# Shaping a minibinder against ribonuclease VapC

This site on the bacterial ribonuclease VapC poses a mixed chemical problem. Its helices present a patch of leucine, isoleucine, valine and methionine, bordered by charged side chains and a loop with exposed backbone. A binder has to cover the greasy part while offering partners to the polar groups it shields from water.

Target sequence: MIILDTNVLSELIRVEADPRVVAWMDVQPRQSLATTAVTKAELLFGVERLADGKRKAALTQLVAAILERFAERVLPFTEADAASYAGIVAGRVRIGRPILPLDAQIAAIALSRGAAVATRDGDFEGCGVELINPWST

Starting binder, 89 residues: ASLWAEYRSELSSPAKDEGGSDKEMKDVLKEIVKSVKEEVSDSDDTSDVSPLINIVPEVLEDDDFSIEDIKEFFSAAFFLIFLSRKDPA

Predicted structure:
């Protein structure tokens, strides 16, 4: 199972998506891909904040359709992830590299399930989670 | 490369002639929609390409959308083709 972070999903919607990310995605079994409720909230916020009109209406329908294709593979942050979250945040503080709370929730979801995280940057380093960088593969 | 990746690459292709680049892009996108519609007419399941059939063709005929808006809508629709592929069980 590979959890796509918000930056990977946003990249694949962009017109000028990096060809390396597209090529990486193209070879992935669809069933191996998941996202999180955190990422869903961020994508829905991205369209909700747009000015009312035809563009917002079209993008809202398209984003909703994309998220529907994940369905049961939109993984929640639950009480079962709480210990993983605490360990990740404390571990990152100890090495002087604090993690953003939303990223720590994604990392905790991944750690609890033994899933990898697809991400671009060092945001998830030192969390004990397997990382895949679609931009450098 | 799979069809969605090939379709996406058309969004970045430069126009052959400078003076008609937006019209040429719209013509390419219309041909993609036509190809998808023909492929679907040979299938019982249309749910995986519904946004290409129902949402994005209408934006091609709406002068209120810029070419950048249209490309963004089609980029999302092409990703839906990928997400709608059937993997082996």
């Amino acid at each position: 199972m590979i959890i796509l972070d918000t930056n990977v999903l946003s990249e694949l919607i962009r017109v000028e998506a990096d060809p390396r990310v597209v090529a990486w995605m193209d070879v992935q079994p669809r069933q191996s891909l998941a996202t999180t409720a955190v990422t869903k909230a961020e994508l829905l916020f991205g369209v909700e904040r747009l000015a009312d009109g035809k563009r917002k209406a079209a993008l809202t329908q398209l984003v909703a359709a994309i998220l529907e294709r994940f369905a049961e593979r939109v993984l929640p942050f639950t009480e079962a992830d709480a210990a993983s979250y605490a360990g990740i945040v404390a571990g990152r503080v100890r090495i002087g590299r604090p993690i953003l709370p939303l990223d720590a929730q994604i990392a905790a979801i991944a750690l609890s399930r033994g899933a990898a995280v697809a991400t671009r940057d060092g945001d998830f380093e030192g969390c004990g989670v397997e990382l895949i960088n679609p931009w450098s593969t | 490369a799979s069809l969605w990746a090939e379709y996406r690459s058309e969004l970045s292709s430069p126009a052959k002639d400078e003076g008609g680049s937006d019209k040429e892009m719209k013509d390419v996108l219309k041909e993609i929609v036509k190809s998808v519609k023909e492929e679907v007419s040979d299938s019982d399941d249309t749910s995986d390409v519904s946004p290409l059939i129902n949402i994005v063709p209408e934006v091609l005929e709406d002068d209120d959308f810029s070419i950048e808006d249209i490309k963004e809508f089609f980029s999302a629709a092409f990703f839906l083709i990928f997400l709608s592929r059937k993997d082996p069980a």

Every structure and outcome here is a computational prediction, not a laboratory measurement.

At the start, the binder's fourth helix lays F73, A76, F79 and L80 along the hydrophobic patch. Its first helix contributes W4 and R8, while D62, D64, D69 and E72 pair with target K54 or R55. Each mutant is compared with the parent, meaning the best design so far. Residues belong to the binder unless marked as the target's.

## R8Q + E38K + D69S

With R8Q + E38K + D69S, the modelled interface deteriorates. Glutamine keeps R8's hydrogen bond to the backbone of target R14 but trades target L12 for A17. S69 gives up the salt bridge to target R55, and position 38 lies outside the interface. Either lost charge could be responsible.

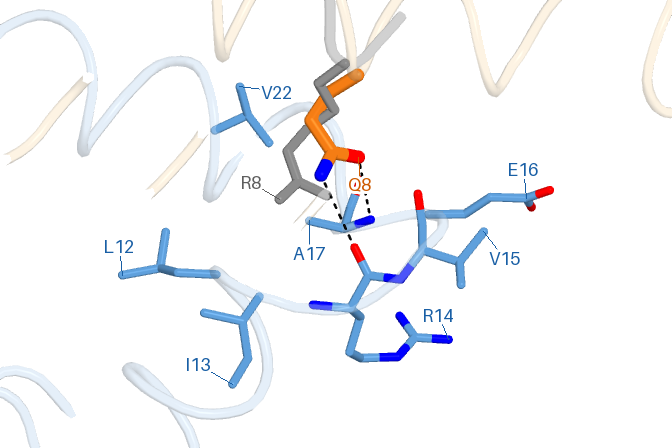
R8Q beside target L12, R14 and A17, with the old side chain gray, the new one orange and target residues blue. The close-ups each come from a single predicted structure, whose polar contacts are dashed; some don't hold up in repeat predictions, and the text doesn't count them.

## E10K + L80Y + F82H

The modelled interface improves with E10K + L80Y + F82H. Y80 retains leucine's packing against target A65 and I66 and also reaches target R69, plausibly because an aromatic ring suits the border between hydrocarbon and arginine. H82 loses target L33 but adds a hydrogen bond to the backbone of target M25. Position 10 makes no lasting contact. The credit cannot be divided, and all three edits pass into the new parent.

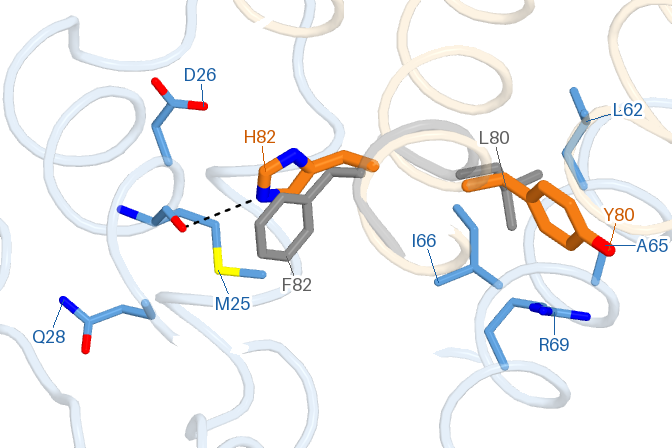
F82H and L80Y with target M25, D26, A65, I66 and R69.

## W4F + E72Q + A89Q

W4F + E72Q + A89Q makes the modelled interface deteriorate. F4 touches target L12, V22, M25 and D26 just as tryptophan does, though with a smaller ring. Q72 turns a salt bridge to target R55 into a hydrogen bond, and the terminal Q89 stays off the target. Thinner packing and weaker charge pairing are both plausible costs.

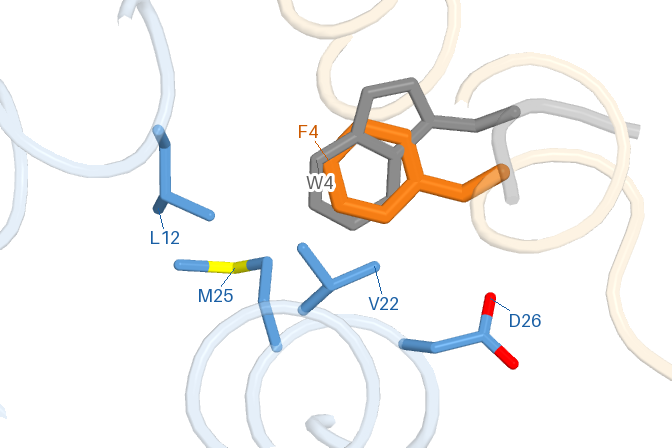
W4F against target L12, V22, M25 and D26.

## R8Q + A15G + I55L

In R8Q + A15G + I55L, the modelled interface deteriorates sharply. The parent's R8 hydrogen-bonds to the backbone of target L12, R14 and V15, whereas Q8 only rests on target V22. That loss is the likeliest cause, since L55 actually adds contact with target A58. G15 is outside the interface but might loosen its loop.

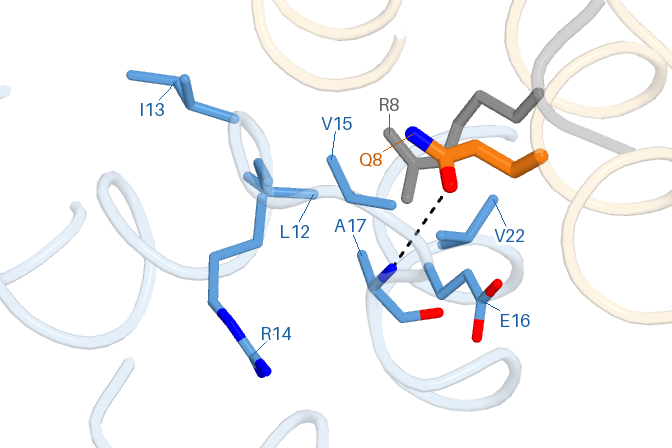
R8Q near target L12, R14, V15 and V22.

## W4F + R8Q + V59M

W4F + R8Q + V59M brings a large deterioration in the modelled interface. Q8 again forfeits the backbone hydrogen bonds, and F4 no longer reaches target D26. M59, on the third helix, picks up target A58, but this apparently cannot offset changing two neighbouring anchors on the first helix.

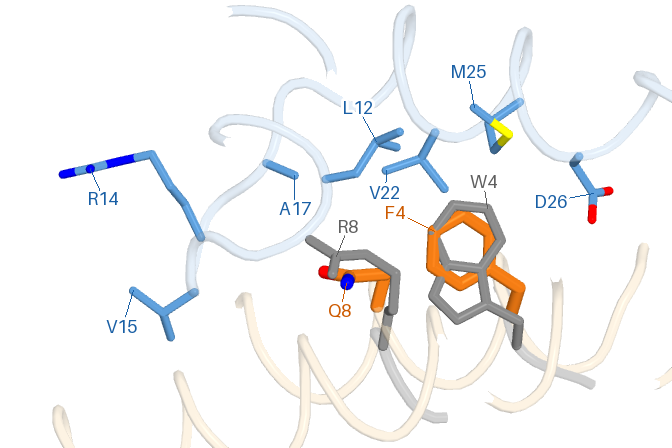
R8Q and W4F with target L12, R14, V22, M25 and D26.

## V59M + E68Q + A76L

With V59M + E68Q + A76L, the modelled interface improves. A76 touches only target L62, while leucine extends to target I13 and I66 as well, suggesting that it fills spare hydrophobic space. M59 adds packing against target A58, and Q68 merely grazes target E16. L76 offers the clearest explanation, although it is not tested alone. This mutant becomes the parent.

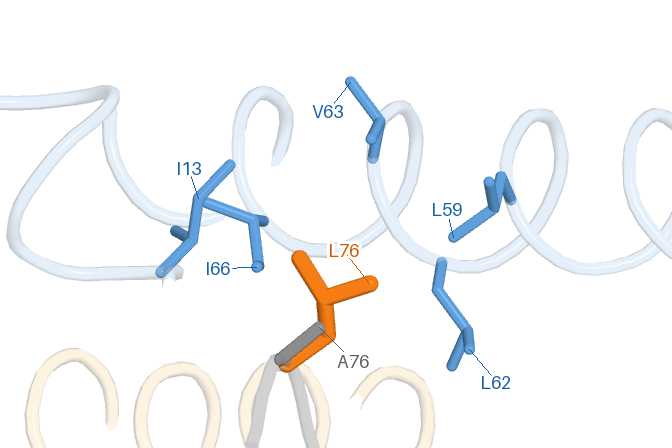
A76L among target I13, L59, L62, V63 and I66.

## W4F + I55L + D69S

The modelled interface deteriorates severely with W4F + I55L + D69S. The binder cannot be placed reliably, so its new contacts are unknown. The edits shrink the ring over target V22 and M25, reshape the side chain beside target Q61, and remove a charge partner of target R55. Any of these could contribute.

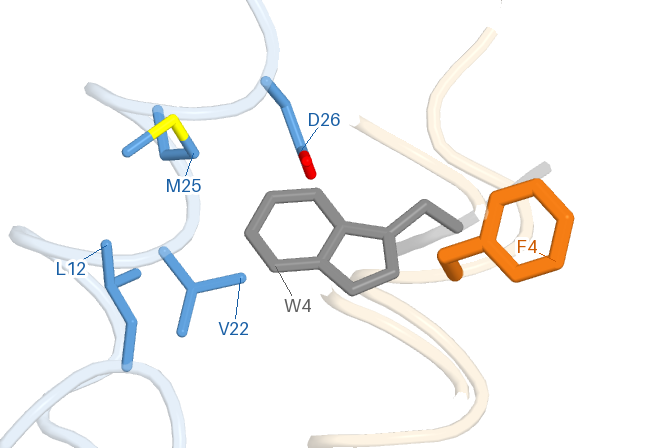
W4F with target L12, V22, M25 and D26.

## K71V + L76V + D87H

For K71V + L76V + D87H, the modelled interface deteriorates greatly, leaving no trustworthy arrangement to inspect. In the parent, K71 covers target V15, L76 sits in the hydrophobic patch, and D87 forms a salt bridge with target R30. Valine is shorter than both residues it replaces and less comfortable in a helix, so two together may unsettle the fourth helix.

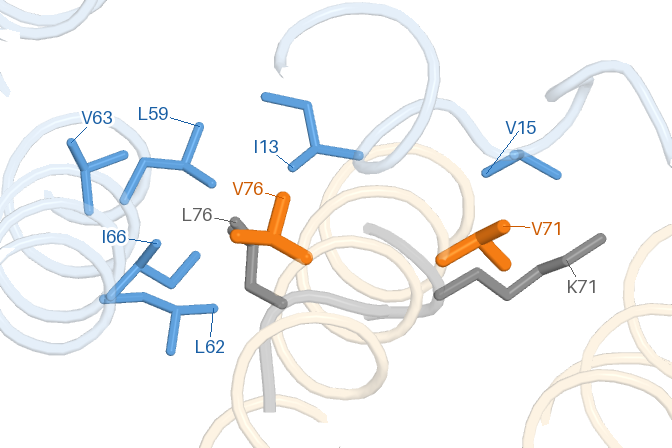
L76V and K71V near target I13, V15, L62 and I66.

## W4L + R8W + S84W

W4L + R8W + S84W causes the modelled interface to deteriorate steeply. The complex is too uncertain for contacts to explain why. On chemical grounds, leucine lacks W4's broad face, tryptophan cannot copy R8's fan of hydrogen bonds, and W84 puts bulk where a small hydroxyl bonds to target R69.

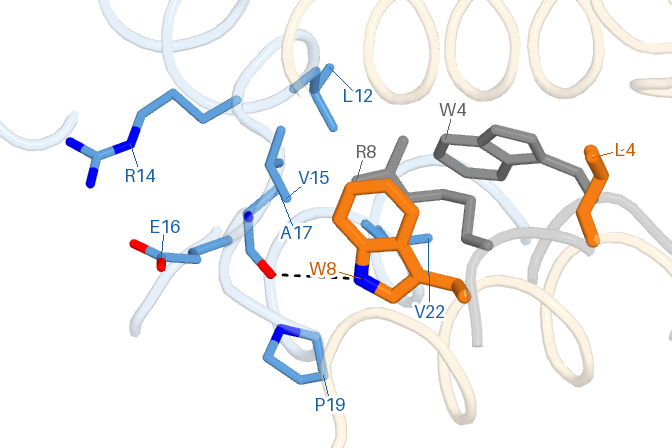
R8W and W4L beside target L12, R14, V15 and V22.

## A1H + L76Y + Y80D

After A1H + L76Y + Y80D, the modelled interface deteriorates. Y76 keeps leucine's neighbours and adds target L59 and V63. D80 gains a salt bridge to target R69 but leaves target A65 and I66, while position 1 still only brushes target D26. Lost packing at 80, or a hydroxyl in greasy surroundings at 76, may outweigh the additions.

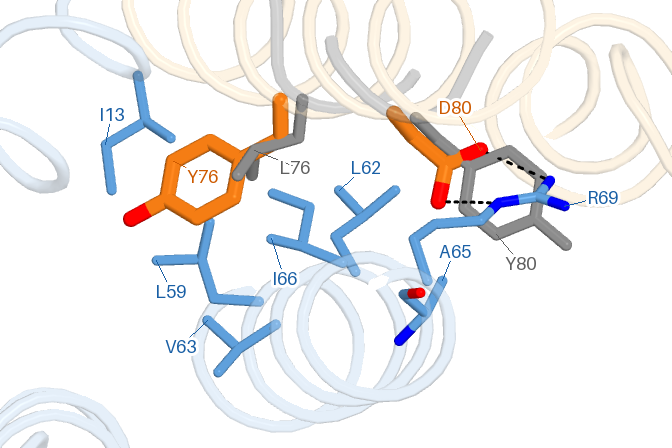
L76Y and Y80D with target L59, V63, A65, I66 and R69.

## V56A + K71I + Y80L

V56A + K71I + Y80L produces a major deterioration of the modelled interface. A56 loses valine's contact with target L62. I71 still meets target V15, and L80 still meets target A65, I66 and R69. Elsewhere, D48 loses its salt bridge to target R69 and R8 its bond to target L12, so the cost may be spread across the interface.

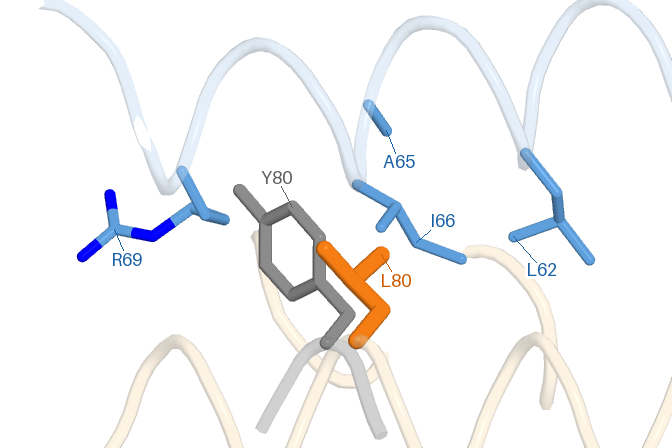
Y80L against target L62, A65, I66 and R69.

## R8K + E72Y + Y80E

The modelled interface deteriorates sharply with R8K + E72Y + Y80E. Lysine preserves the charge and the bonds to the backbone of target L12 and R14, but misses target V15 and V22. Y72 loses the salt bridge to target R55. E80 gains one with target R69, which seems insufficient compensation, perhaps because it also brings charge up against the hydrophobic patch.

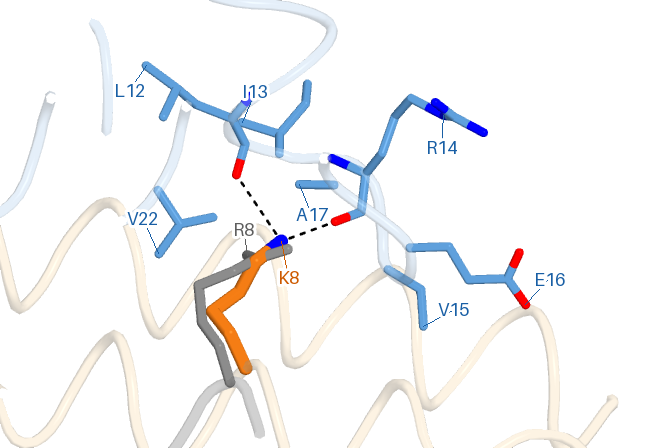
R8K near target L12, R14, V15 and V22.

## W4F + F65M + S84A

With W4F + F65M + S84A, the modelled interface deteriorates greatly. Of tryptophan's neighbours, F4 retains only target V22. A84 touches target R69 but lacks the hydroxyl that bonds to it, while M65 stays against target K54 and R55. The reduced coverage at position 4 is the most conspicuous suspect.

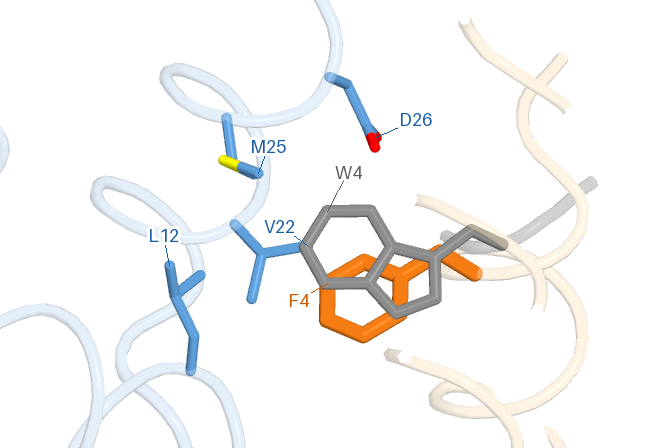
W4F beside target L12, V22, M25 and D26.

## F65M + L76A + Y80I

A large deterioration of the modelled interface follows F65M + L76A + Y80I. Alanine withdraws from target I13 and I66, reversing leucine's earlier gain. This time M65 also leaves target K54 and R55, although I80 keeps tyrosine's neighbours. The result fits a preference for leucine at 76 without proving it.

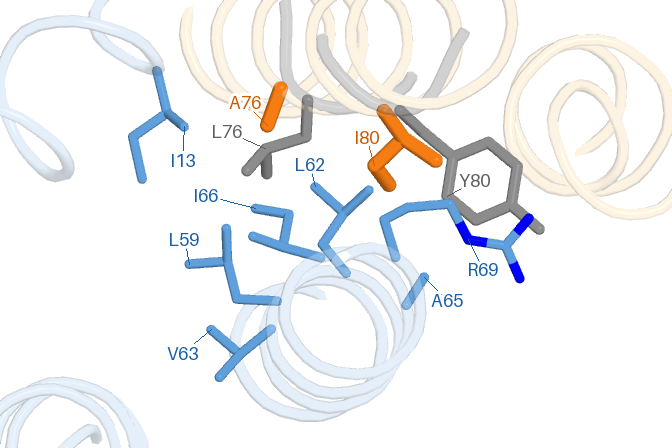
Y80I and L76A among target I13, L62, A65, I66 and R69.

## A1S + A5F + F79Y

Under A1S + A5F + F79Y, the modelled interface deteriorates severely, and no dependable placement emerges. The parent's F79 nestles among target L9, L12, I13, M25 and I66, where an added hydroxyl would probably be costly to bury. A1 and A5 only skim target D26, but a bulky F5 could also interfere.

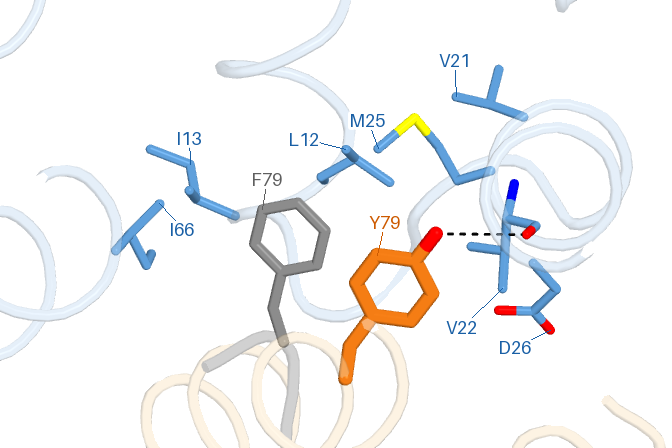
F79Y with target L12, I13, M25 and I66.

## S12I + I55T + D62K

S12I + I55T + D62K makes the modelled interface deteriorate steeply. I12 picks up target E16, but T55 loses target Q61. K62 removes a salt bridge to target K54 and may repel that lysine. A peripheral gain seems a poor exchange for these losses.

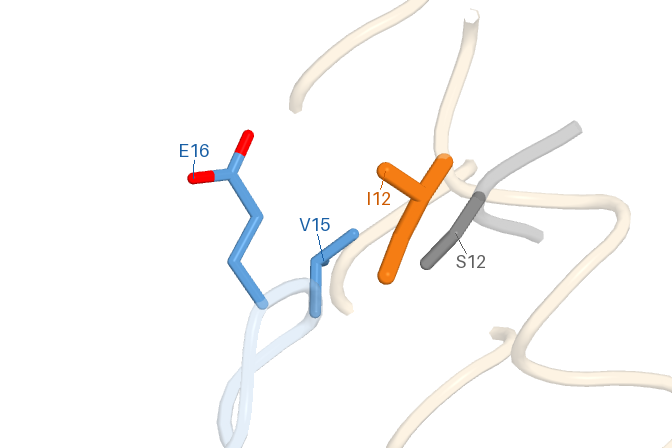
S12I next to target V15 and E16.

## S12I + F79M + Y80T

In S12I + F79M + Y80T, the modelled interface deteriorates by a wide margin. M79 loses target L9 and M25, and W4 slips off target L12 and V22. T80 keeps the parent's neighbours, and I12 settles against target V15. Flexible methionine may fill the central hollow less well than a phenyl ring.

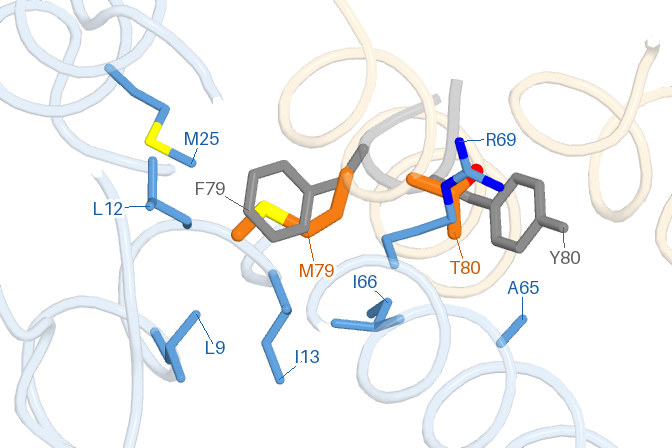
F79M and Y80T among target L9, L12, M25, I66 and R69.

## D27K + F73A + S75A

D27K + F73A + S75A leaves the modelled interface essentially unchanged, and the parent stays. F73 covers target R55, A58, L59 and L62, whereas alanine just grazes the two leucines. A75 loses hydrogen bonds to the backbone of target I13 and R14, and position 27 is off the interface. I55 gains target L62, but the contacts do not really explain this tolerance.

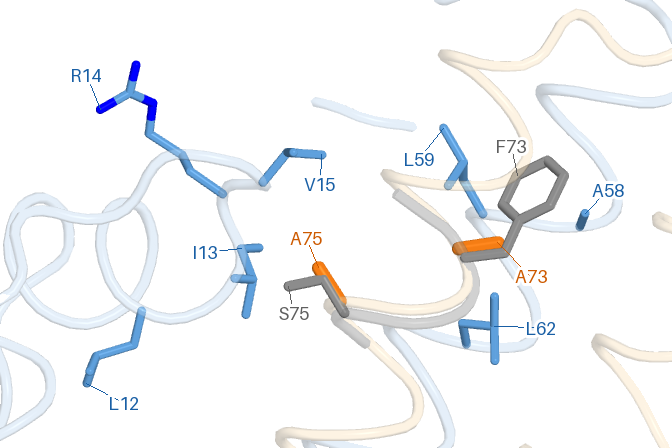
S75A and F73A with target I13, R14, A58, L59 and L62.

## E10K + V59M + E68Q + A76L + L80Y + F82H

The best design carries these six edits, and its modelled interface is confidently predicted and greatly improved over the start.

Final sequence: ASLWAEYRSKLSSPAKDEGGSDKEMKDVLKEIVKSVKEEVSDSDDTSDVSPLINIVPEMLEDDDFSIQDIKEFFSLAFFYIHLSRKDPA

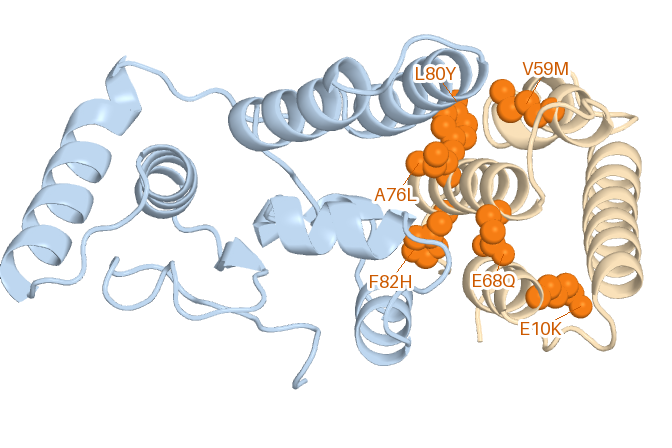
The whole final complex, with the target pale blue, the binder pale orange and side chains that differ from the start as orange spheres.

## What this target wants from a binder

The predictions favor a closely fitted hydrophobic face on the fourth helix: leucine at 76 against target I13, L62 and I66, phenylalanine at 79 in the hollow by target L9 and M25, and tyrosine at 80 where the patch meets target R69. M59 and H82 accompany the improvements, but because edits come in groups, individual preferences remain inferences.

On the first helix, they favor tryptophan at 4 for broad packing and arginine at 8 for bonding to the target's loop backbone. Around the rim, they favor acids at 62, 69 and 72 facing target K54 and R55, and a small hydrogen-bonding residue at 84. F73 and S75 look less essential than their contacts suggest.

The predictions argue against shrinking W4 or L76, replacing R8 even with lysine, putting polar groups into the hydrophobic centre, trading the ring at 80 for an acid, and neutralizing or reversing the acidic rim.